# Reshaping a Nanobody Interface with Holo-[acyl-carrier-protein] Synthase

The starting design was a nanobody that laid its three complementarity-determining regions (CDRs) against a largely helical surface of holo-[acyl-carrier-protein] synthase from *Methylorubrum extorquens*. All structures and binding outcomes described here were computed, not measured.

Target sequence: MILGIGTDLCDIRRIESSLERFGDRFTHRVFTDGERGKCDQRAARGPSYARRFAAKEACAKALGTGMSQGVFWRDMEVVNLPSGQPTLNLTGGAREQLARMVPAGHEARLHLTLTDEPPLAQAFVIIEAVPITATS

Starting nanobody: EVQLVESGGGLVQPGGSLTLSCAASGFTSRIWYMAWYRQAPGKKRELVAGVLSFGLTDYMDSVKGRFTISRDNAKNSVYLQMNSLRAEDTAVYYCAAKSSNIRLPLRKYWGQGTLVTVSS

Folding the sequences together gives this model.
């Protein structure tokens, strides 16, 4: 069953101006070491950071809290599965909020998709609860 | 319509303090960036201090340690606490804002300015 849904549109140019203005103070405040490692390898860092910024906003909306109630930017890490598909790894307050949403006998699954069409980046997050099943 | 209204300017002695306030209205979403700029006669407008919606701040070197920027997101307001004022701080101070809403222009929105005079 769906527990939450969130989307966000992020203006890449605002992310780029913040990277220029604040540099590492911006990236360390919002992004994990892993995320910075991936974004800083790209020729155009702005779109990469903007997609991840949108993902965190979308995730916070799907959790129903926004960036409040102990849900912090770095608690929502964008990672890639072996297939290359993006997803989110939740820690700290974000993980605690997710746990409160999941009914007994269920586990959470997060779905993330990312795109950009300059000057916009977009993220879409679905949180679902799936029954825990015994290994066959 | 977007409006930025500054207040708190005035005449103060060297070493004195002032607090500037700016209230923003007409934004339909979170204001991404709020800042104070200043312009002395015959000089270019310069950034004094800025703050992102999640509290990350920056200051020009000459005001670091003397000025403090803060914001209240619920009121869409930004404040500049100015301590240890010097004659070179005399200027018109302008509030500026950038919205998170992509329907609004990317460039900064400006208030009308408030005069700060530091004189004995």
């Amino acid at each position: 069953m769906i527990l939450g849904i969130g989307t966000d549109l992020c203006d890449i140019r605002r992310i780029e101006s913040s990277l220029e203005r604040f540099g590492d103070r911006f990236t360390h405040r919002v992004f994990t070491d892993g995320e910075r490692g991936k974004c800083d390898q790209r020729a155009a860092r702005g779109p990469s950071y903007a997609r991840r910024f949108a993902a965190k906003e979308a995730c916070a909306k799907a959790l129903g809290t926004g960036m409040s109630q102990g849900v912090f930017w770095r608690d929502m890490e964008v990672v890639n599965l072996p297939s290359g598909q993006p997803t989110l790894n939740l820690t700290g307050g974000a993980r605690e909020q997710l746990a409160r949403m999941v009914p007994a006998g269920h586990e959470a699954r997060l779905h993330l998709t990312l795109t950009d069409e300059p000057p916009l980046a977009q993220a879409f997050v679905i949180i679902e609860a799936v029954p825990i099943t015994a290994t066959s | 319509e977007v409006q930025l209204v500054e207040s708190g300017g005035g005449l103060v002695q060297p070493g004195g303090s002032l607090t500037l306030s700016c209230a923003a209205s007409g934004f339909t979403s979170r204001i991404w960036y709020m800042a104070w700029y200043r312009q002395a006669p015959g000089k270019k407008r310069e950034l004094v201090a800025g703050v992102l919606s999640f509290g990350l701040t920056d200051y020009m070197d000459s005001v670091k340690g003397r000025f403090t920027i803060s914001r209240d997101n619920a009121k869409n307001s930004v404040y500049l606490q100015m301590n240890s004022l010097r004659a070179e701080d005399t200027a018109v101070y302008y509030c500026a804002a950038k919205s998170s809403n992509i329907r609004l222009p990317l460039r900064k929105y400006w208030g009308q300015g408030t005069l700060v005079t530091v004189s004995s």

Residues were numbered sequentially along each chain, without an antibody numbering scheme. The binder's CDR2 set Leu52, Phe54 and Leu56 against a hydrophobic patch formed by target Phe22, Phe26, Val30, Phe53 and Trp73, while binder Asp58 paired with target Arg21 and Arg25. In CDR1, Arg30 formed a salt bridge with target Glu57, and Trp32 lay against target Arg14, Ile15 and Phe53 and hydrogen-bonded to target Ser18. CDR3 ran along target Asp11, Arg13, Arg14 and Leu120. Each round applied one or more replacements to the parent, the best design up to that point.

## The aromatic patch and the CDR3 contacts

Round 1 introduced p.Phe54Trp in CDR2, where the phenylalanine had contacted target Phe26, Arg29, Val30, Phe53 and Trp73 and made a backbone hydrogen bond to that arginine. Predicted binding deteriorated sharply. The variant could not be placed reliably on the target, so its contacts were unknown, but the larger indole plausibly did not fit a site that enclosed a phenyl ring.

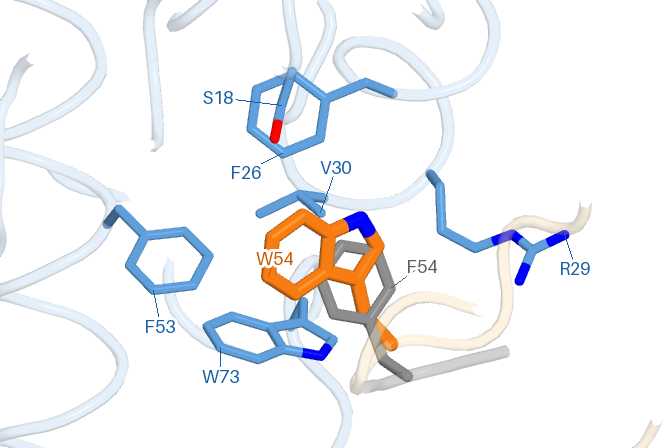
Binder p.Phe54Trp, with the old side chain in gray, the new one in orange, and target residues including Phe26, Val30, Phe53 and Trp73 in blue. The close-ups each come from a single predicted structure, whose polar contacts are dashed; some don't hold up in repeat predictions, and the text doesn't count them.

Round 2 combined p.Asn101Asp/p.Ile102Val/p.Leu106Gly in CDR3. Asn101 had made a backbone hydrogen bond to target Arg14, Ile102 had contacted target Asp11 and Leu120, and Leu106 had rested on target Arg13 and Arg14. The set underperformed the parent in the predictions. Val102 kept its neighbours and added a backbone hydrogen bond to target Arg13, but Asp101 lost its bond and Gly106 made no stable contact. Several CDR1 and CDR2 contacts also disappeared. Uncovering the arginines may have contributed, although no replacement was isolated.

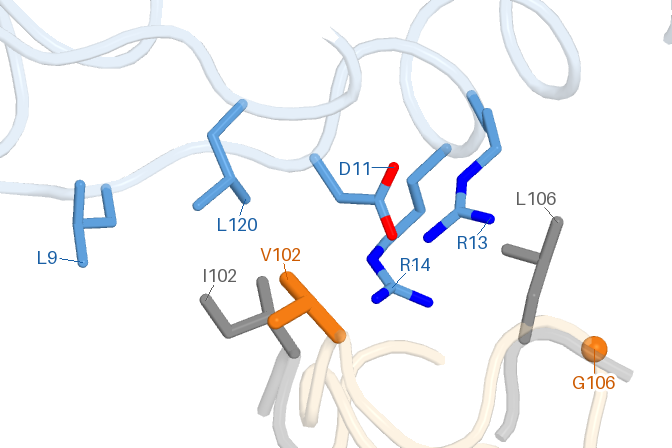
Binder p.Ile102Val/p.Leu106Gly with target Asp11, Arg13, Arg14 and Leu120.

Round 3 tested p.Lys98Ile/p.Asn101Asp/p.Leu106Gly, again altering two partners of target Arg14, along with a CDR3 lysine that had grazed target Ser17. This variant was expected to bind less tightly than the parent. All three new residues only brushed target Arg14. The repeated loss implicated the shared replacements at binder positions 101 and 106 without distinguishing between them.

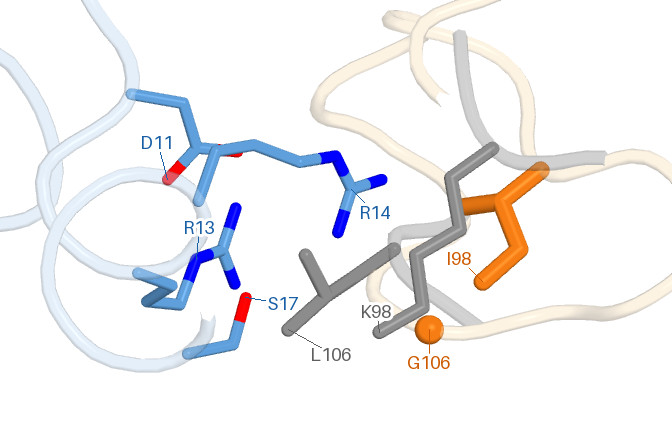
Binder p.Lys98Ile/p.Leu106Gly with target Arg13, Arg14 and Ser17.

Round 4 made p.Ser100Asp at a CDR3 serine in marginal contact with target Arg14. The modelled interaction was preserved at about the parent's level, and the replacement was not kept. Asp100 formed a salt bridge with target Arg14, but binder Arg30 also approached that arginine. Repulsion between the two, or the cost of desolvating the carboxylate, may have offset the new pairing.

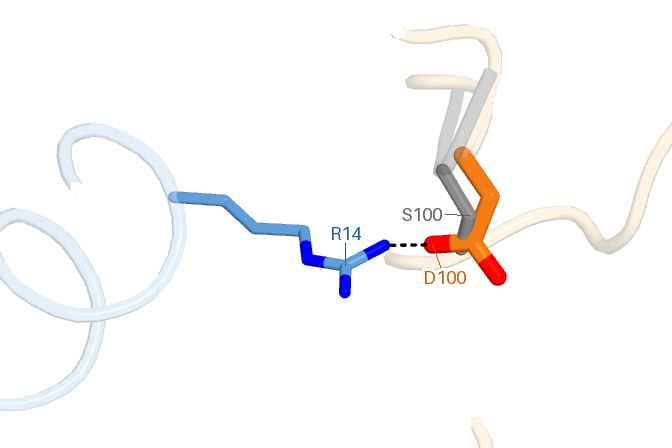
Binder p.Ser100Asp beside target Arg14.

Round 5 introduced p.Ile102Val/p.Pro105Ala in CDR3, where the isoleucine had contacted target Asp11 and Leu120 and the proline had scarcely reached target Arg14. Predicted binding strength persisted, and the parent was retained. Val102 kept target Leu120 and gained a backbone hydrogen bond to target Arg13, while Ala105 met target Asp11. Binder Trp32 lost its hydrogen bond, so small gains and losses perhaps cancelled.

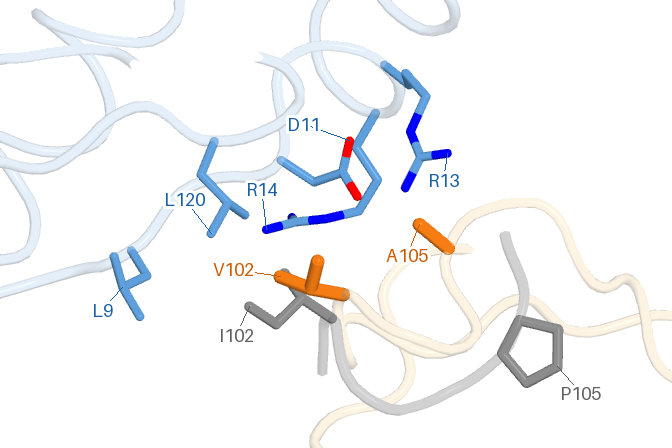
Binder p.Ile102Val/p.Pro105Ala with target Asp11, Arg13, Arg14 and Leu120.

## Around target Phe22 and the flanking arginines

Round 6 spanned all three loops with p.Tyr33Glu/p.Thr57Met/p.Leu106Glu. Binder Tyr33 had lain against target Phe22, Thr57 had made a backbone hydrogen bond to target Arg25, and Leu106 had covered target Arg13 and Arg14. Computed binding remained comparable, leaving the parent in place. Glu33 and Glu106 formed salt bridges with target Arg21 and Arg14, respectively, and Met57 kept the backbone bond. Nonpolar packing appeared to have been traded for charge pairing of similar value.

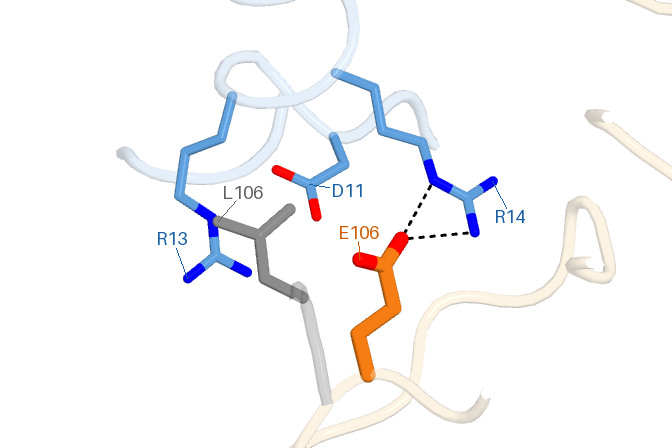
Binder p.Leu106Glu with target Asp11, Arg13 and Arg14.

Round 7 applied p.Tyr33Leu/p.Pro105Ala to the CDR1 tyrosine on target Phe22 and the CDR3 proline near target Arg14. The pair was predicted to outperform the parent and was carried forward. Leu33 stayed on target Phe22, while Ala105 only skimmed target Asp11 and Arg13. Binder Trp32 gained target Phe26 and Ile102 gained target Leu9, although Phe54 lost target Phe53. The smaller leucine may have let CDR1 settle against the aromatic patch. The alanine's presence in neutral round 5 was consistent with this reading but did not prove it.

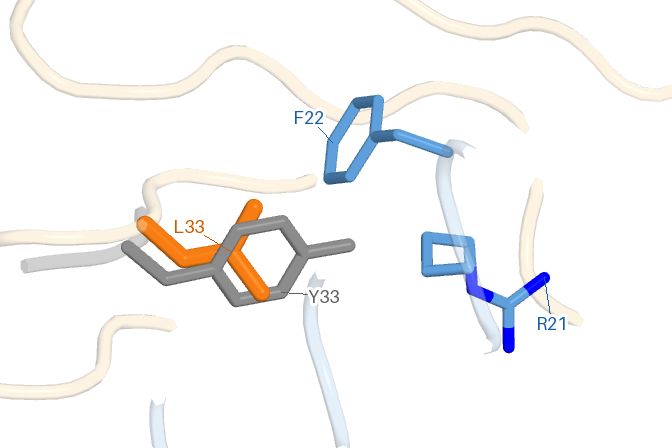
Binder p.Tyr33Leu with target Arg21 and Phe22.

Round 8 tested p.Phe54Trp/p.Ala105His. In this parent, Phe54 had contacted target Phe26, Arg29, Val30 and Trp73, and Ala105 had lightly touched target Asp11 and Arg13. The variant was expected to bind far less tightly. No dependable binding arrangement emerged, as in round 1, which suggested that tryptophan was enough to explain the loss and left the histidine's effect unknown.

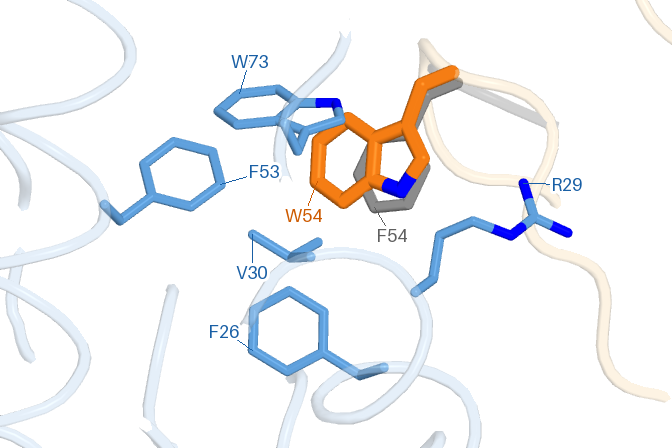
Binder p.Phe54Trp with target Phe26, Arg29, Val30, Phe53 and Trp73.

Round 9 introduced p.Thr57Leu/p.Ser100Trp. Here the CDR2 threonine had only grazed target Phe22 and Arg25, and the CDR3 serine had rested on target Arg14. The modelled interaction was severely undermined. Leu57 made a backbone hydrogen bond to target Arg25 and Trp100 contacted target Asp11 and Arg14, while binder Trp32 lost target Phe26. These modest changes did not explain so large a decline.

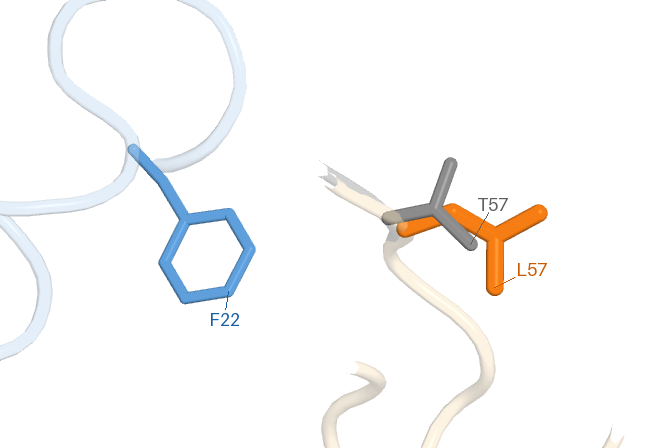
Binder p.Thr57Leu beside target Phe22.

Round 10 made p.Leu52Tyr/p.Ile102Tyr, replacing a CDR2 leucine on target Phe22 and Phe26 and a CDR3 isoleucine on target Leu9 and Leu120. Predicted binding strength held steady, and the parent stayed. The binder shifted, with Tyr52 retaining only target Phe22 and Tyr102 meeting target Pro119 and Leu120. The movement seemed to accommodate the larger rings, exchanging some contacts of binder Trp32 for others elsewhere.

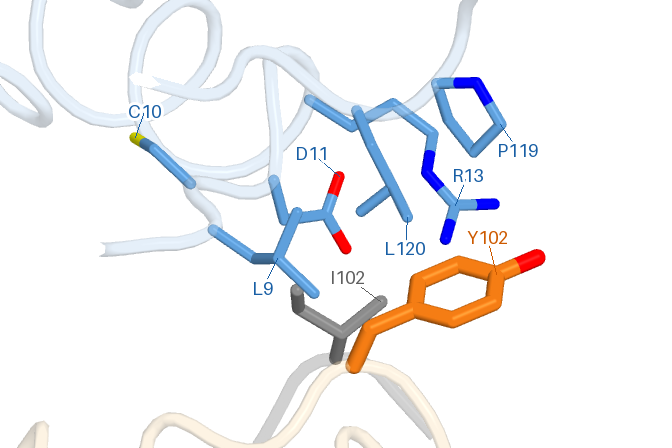
Binder p.Ile102Tyr with target Leu9, Asp11, Pro119 and Leu120.

## The charged edge beside target Asp11 and Arg13

Round 11 combined p.Gly55Glu/p.Ser100Val/p.Ala105Asp. Gly55 in CDR2 had just reached target Arg29, while in CDR3 Ser100 had contacted target Arg14 and Ala105 had brushed target Asp11 and Arg13. Predicted binding probably deteriorated. Asp105 formed a salt bridge with target Arg13 and Val100 remained on target Arg14, but Glu55 found no lasting partner. Binder Arg30 also lost its salt bridge to target Glu57, which may have outweighed the new one.

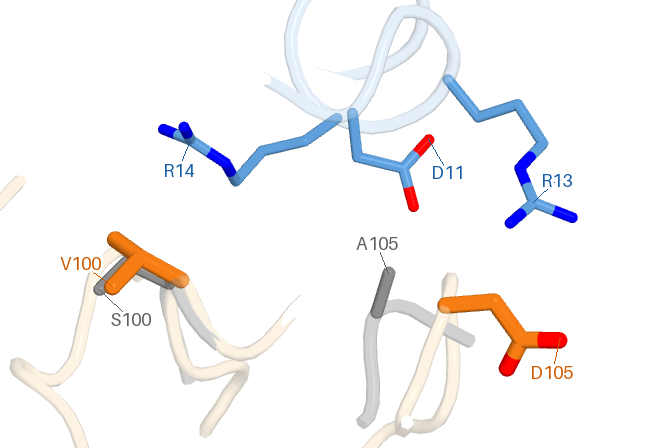
Binder p.Ser100Val/p.Ala105Asp with target Asp11, Arg13 and Arg14.

Round 12 made p.Ala105Lys alone, at the same alanine bordering target Asp11 and Arg13. It underperformed the parent in computed binding. Lys105 made only glancing contact with target Arg13, and binder Lys98 came close to target Arg21. Additional positive charge was probably ill suited to this arginine-rich surface.

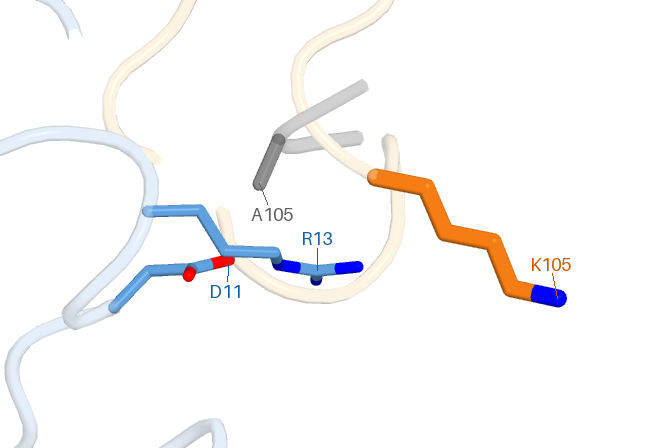
Binder p.Ala105Lys with target Asp11 and Arg13.

Round 13 applied p.Lys98Ile/p.Ser100Asp/p.Ile102Val to CDR3. Lys98 had lacked a stable partner, Ser100 had contacted target Arg14, and Ile102 had lain on target Leu9 and Leu120. The variant was expected to bind more tightly and became the parent. Val102 contacted target Leu9, Cys10, Asp11 and Leu120, whereas Ile98 still had no partner. Asp100 rested on target Arg14, though near the like-charged target Glu57. Lower positive charge and closer seating on the target's strands were plausible explanations. Each replacement had appeared before without a gain, so none could be credited alone.

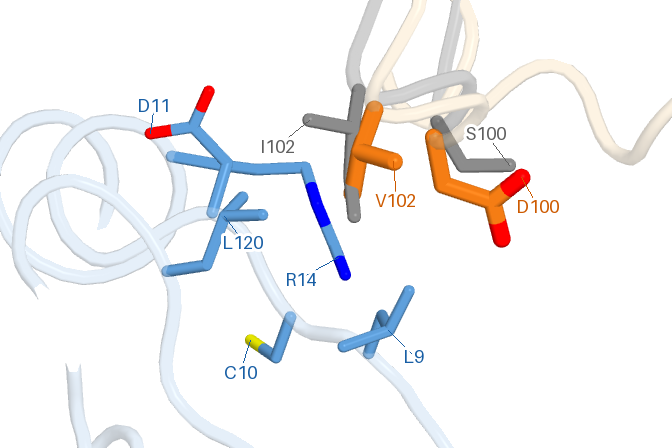
Binder p.Ser100Asp/p.Ile102Val with target Leu9, Cys10, Asp11, Arg14 and Leu120.

## The flanks of CDR2 and CDR3

Round 14 introduced p.Leu56Val/p.Thr57Tyr in CDR2, where the leucine had contacted target Phe22, Arg25 and Phe26 and the threonine had made a backbone hydrogen bond to target Arg25. The modelled interaction was weakened. Both positions kept their contacts, and Val56 added target Arg29, but binder Trp32 and Leu52 lost target Phe26. Poorer coverage of that ring may have mattered more than the contacts gained.

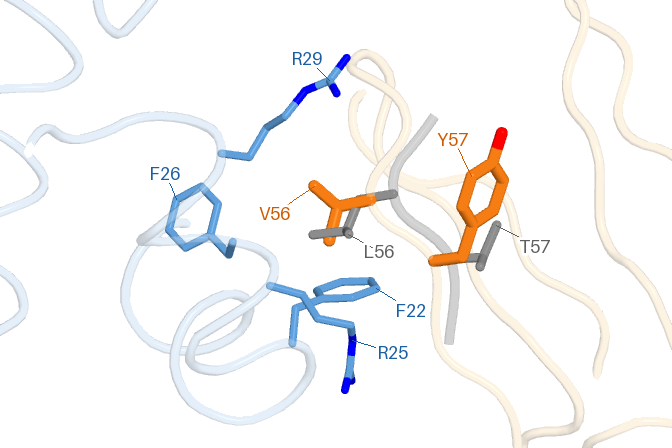
Binder p.Leu56Val/p.Thr57Tyr with target Phe22, Arg25, Phe26 and Arg29.

Round 15 made p.Leu104Asp at a CDR3 leucine with no persistent target contact. Predicted binding strength grew slightly, and the replacement was kept. Asp104 likewise had no stable partner, so direct contacts offered no explanation. Longer-range attraction to the target's arginines, or better solvation of the loop, may have helped.

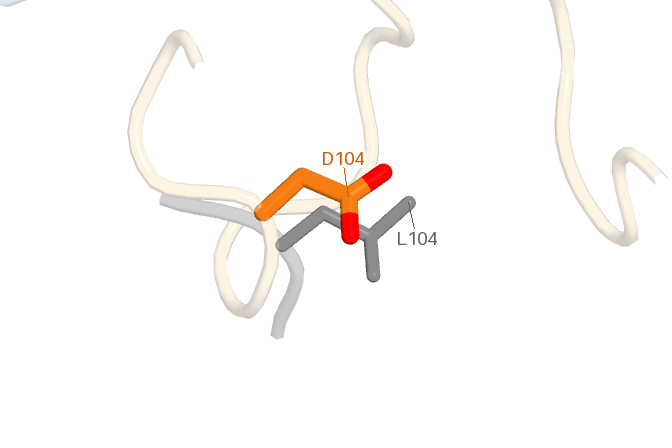
Binder p.Leu104Asp, with no target residue near enough to be drawn.

Round 16 tested p.Leu106Trp at the CDR3 leucine lying across target Arg13 and Arg14. The variant was expected to bind less tightly than the parent. Trp106 kept both contacts and extended to target Ser17, so the contacts alone did not account for the decline. The rigid indole may have fitted the arginines less comfortably than leucine did.

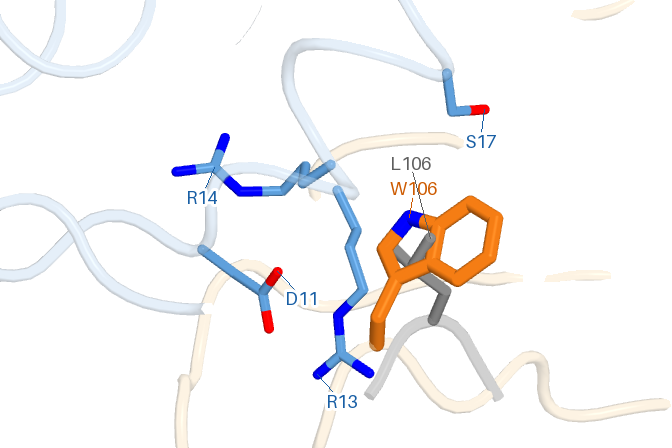
Binder p.Leu106Trp with target Asp11, Arg13, Arg14 and Ser17.

## The interface as a whole

The best design came from round 15 and carried p.Tyr33Leu/p.Lys98Ile/p.Ser100Asp/p.Ile102Val/p.Leu104Asp/p.Pro105Ala. Its predicted binding was far better than that of the starting design, and its interface was modelled with confidence.

Final nanobody: EVQLVESGGGLVQPGGSLTLSCAASGFTSRIWLMAWYRQAPGKKRELVAGVLSFGLTDYMDSVKGRFTISRDNAKNSVYLQMNSLRAEDTAVYYCAAISDNVRDALRKYWGQGTLVTVSS

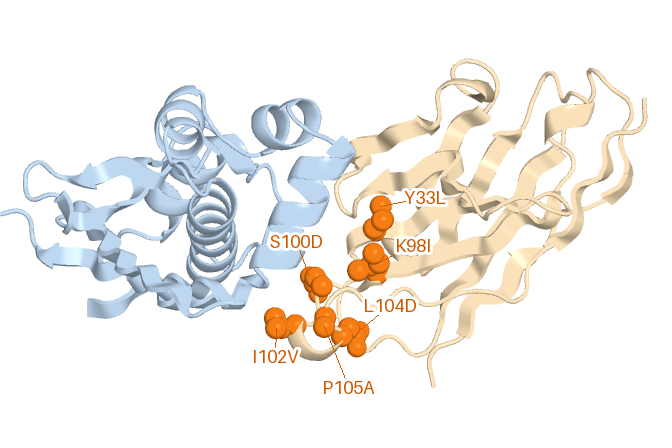
The final complex, with the target in pale blue, the binder in pale orange, and side chains that differ from the start as orange spheres.

The predictions favoured a closely fitted hydrophobic centre, with binder Trp32, Leu33, Leu52, Phe54 and Leu56 covering the region around target Phe22 and Phe26. Around it lay a salt bridge from binder Arg30 to target Glu57 and a backbone hydrogen bond from binder Thr57 to target Arg25. Binder positions 30 and 32 were never varied, so their importance was inferred from contacts alone. In CDR3, the favoured combination placed a compact Val102 on the target's strands, Leu106 across target Arg13 and Arg14, and alanine at position 105. It also made the loop more negative, through Asp100, Asp104 and the removal of Lys98.

The predictions argued most strongly against tryptophan at binder position 54, and also against tryptophan at 106 and lysine at 105. Binder Asp101 with Gly106, Leu57 with Trp100, and Val56 with Tyr57 were disfavoured as combinations. Neither a new salt bridge nor a larger side chain guaranteed a gain. Overall, the models favoured snug nonpolar side chains on the target's aromatic patch and less positive charge near its arginines.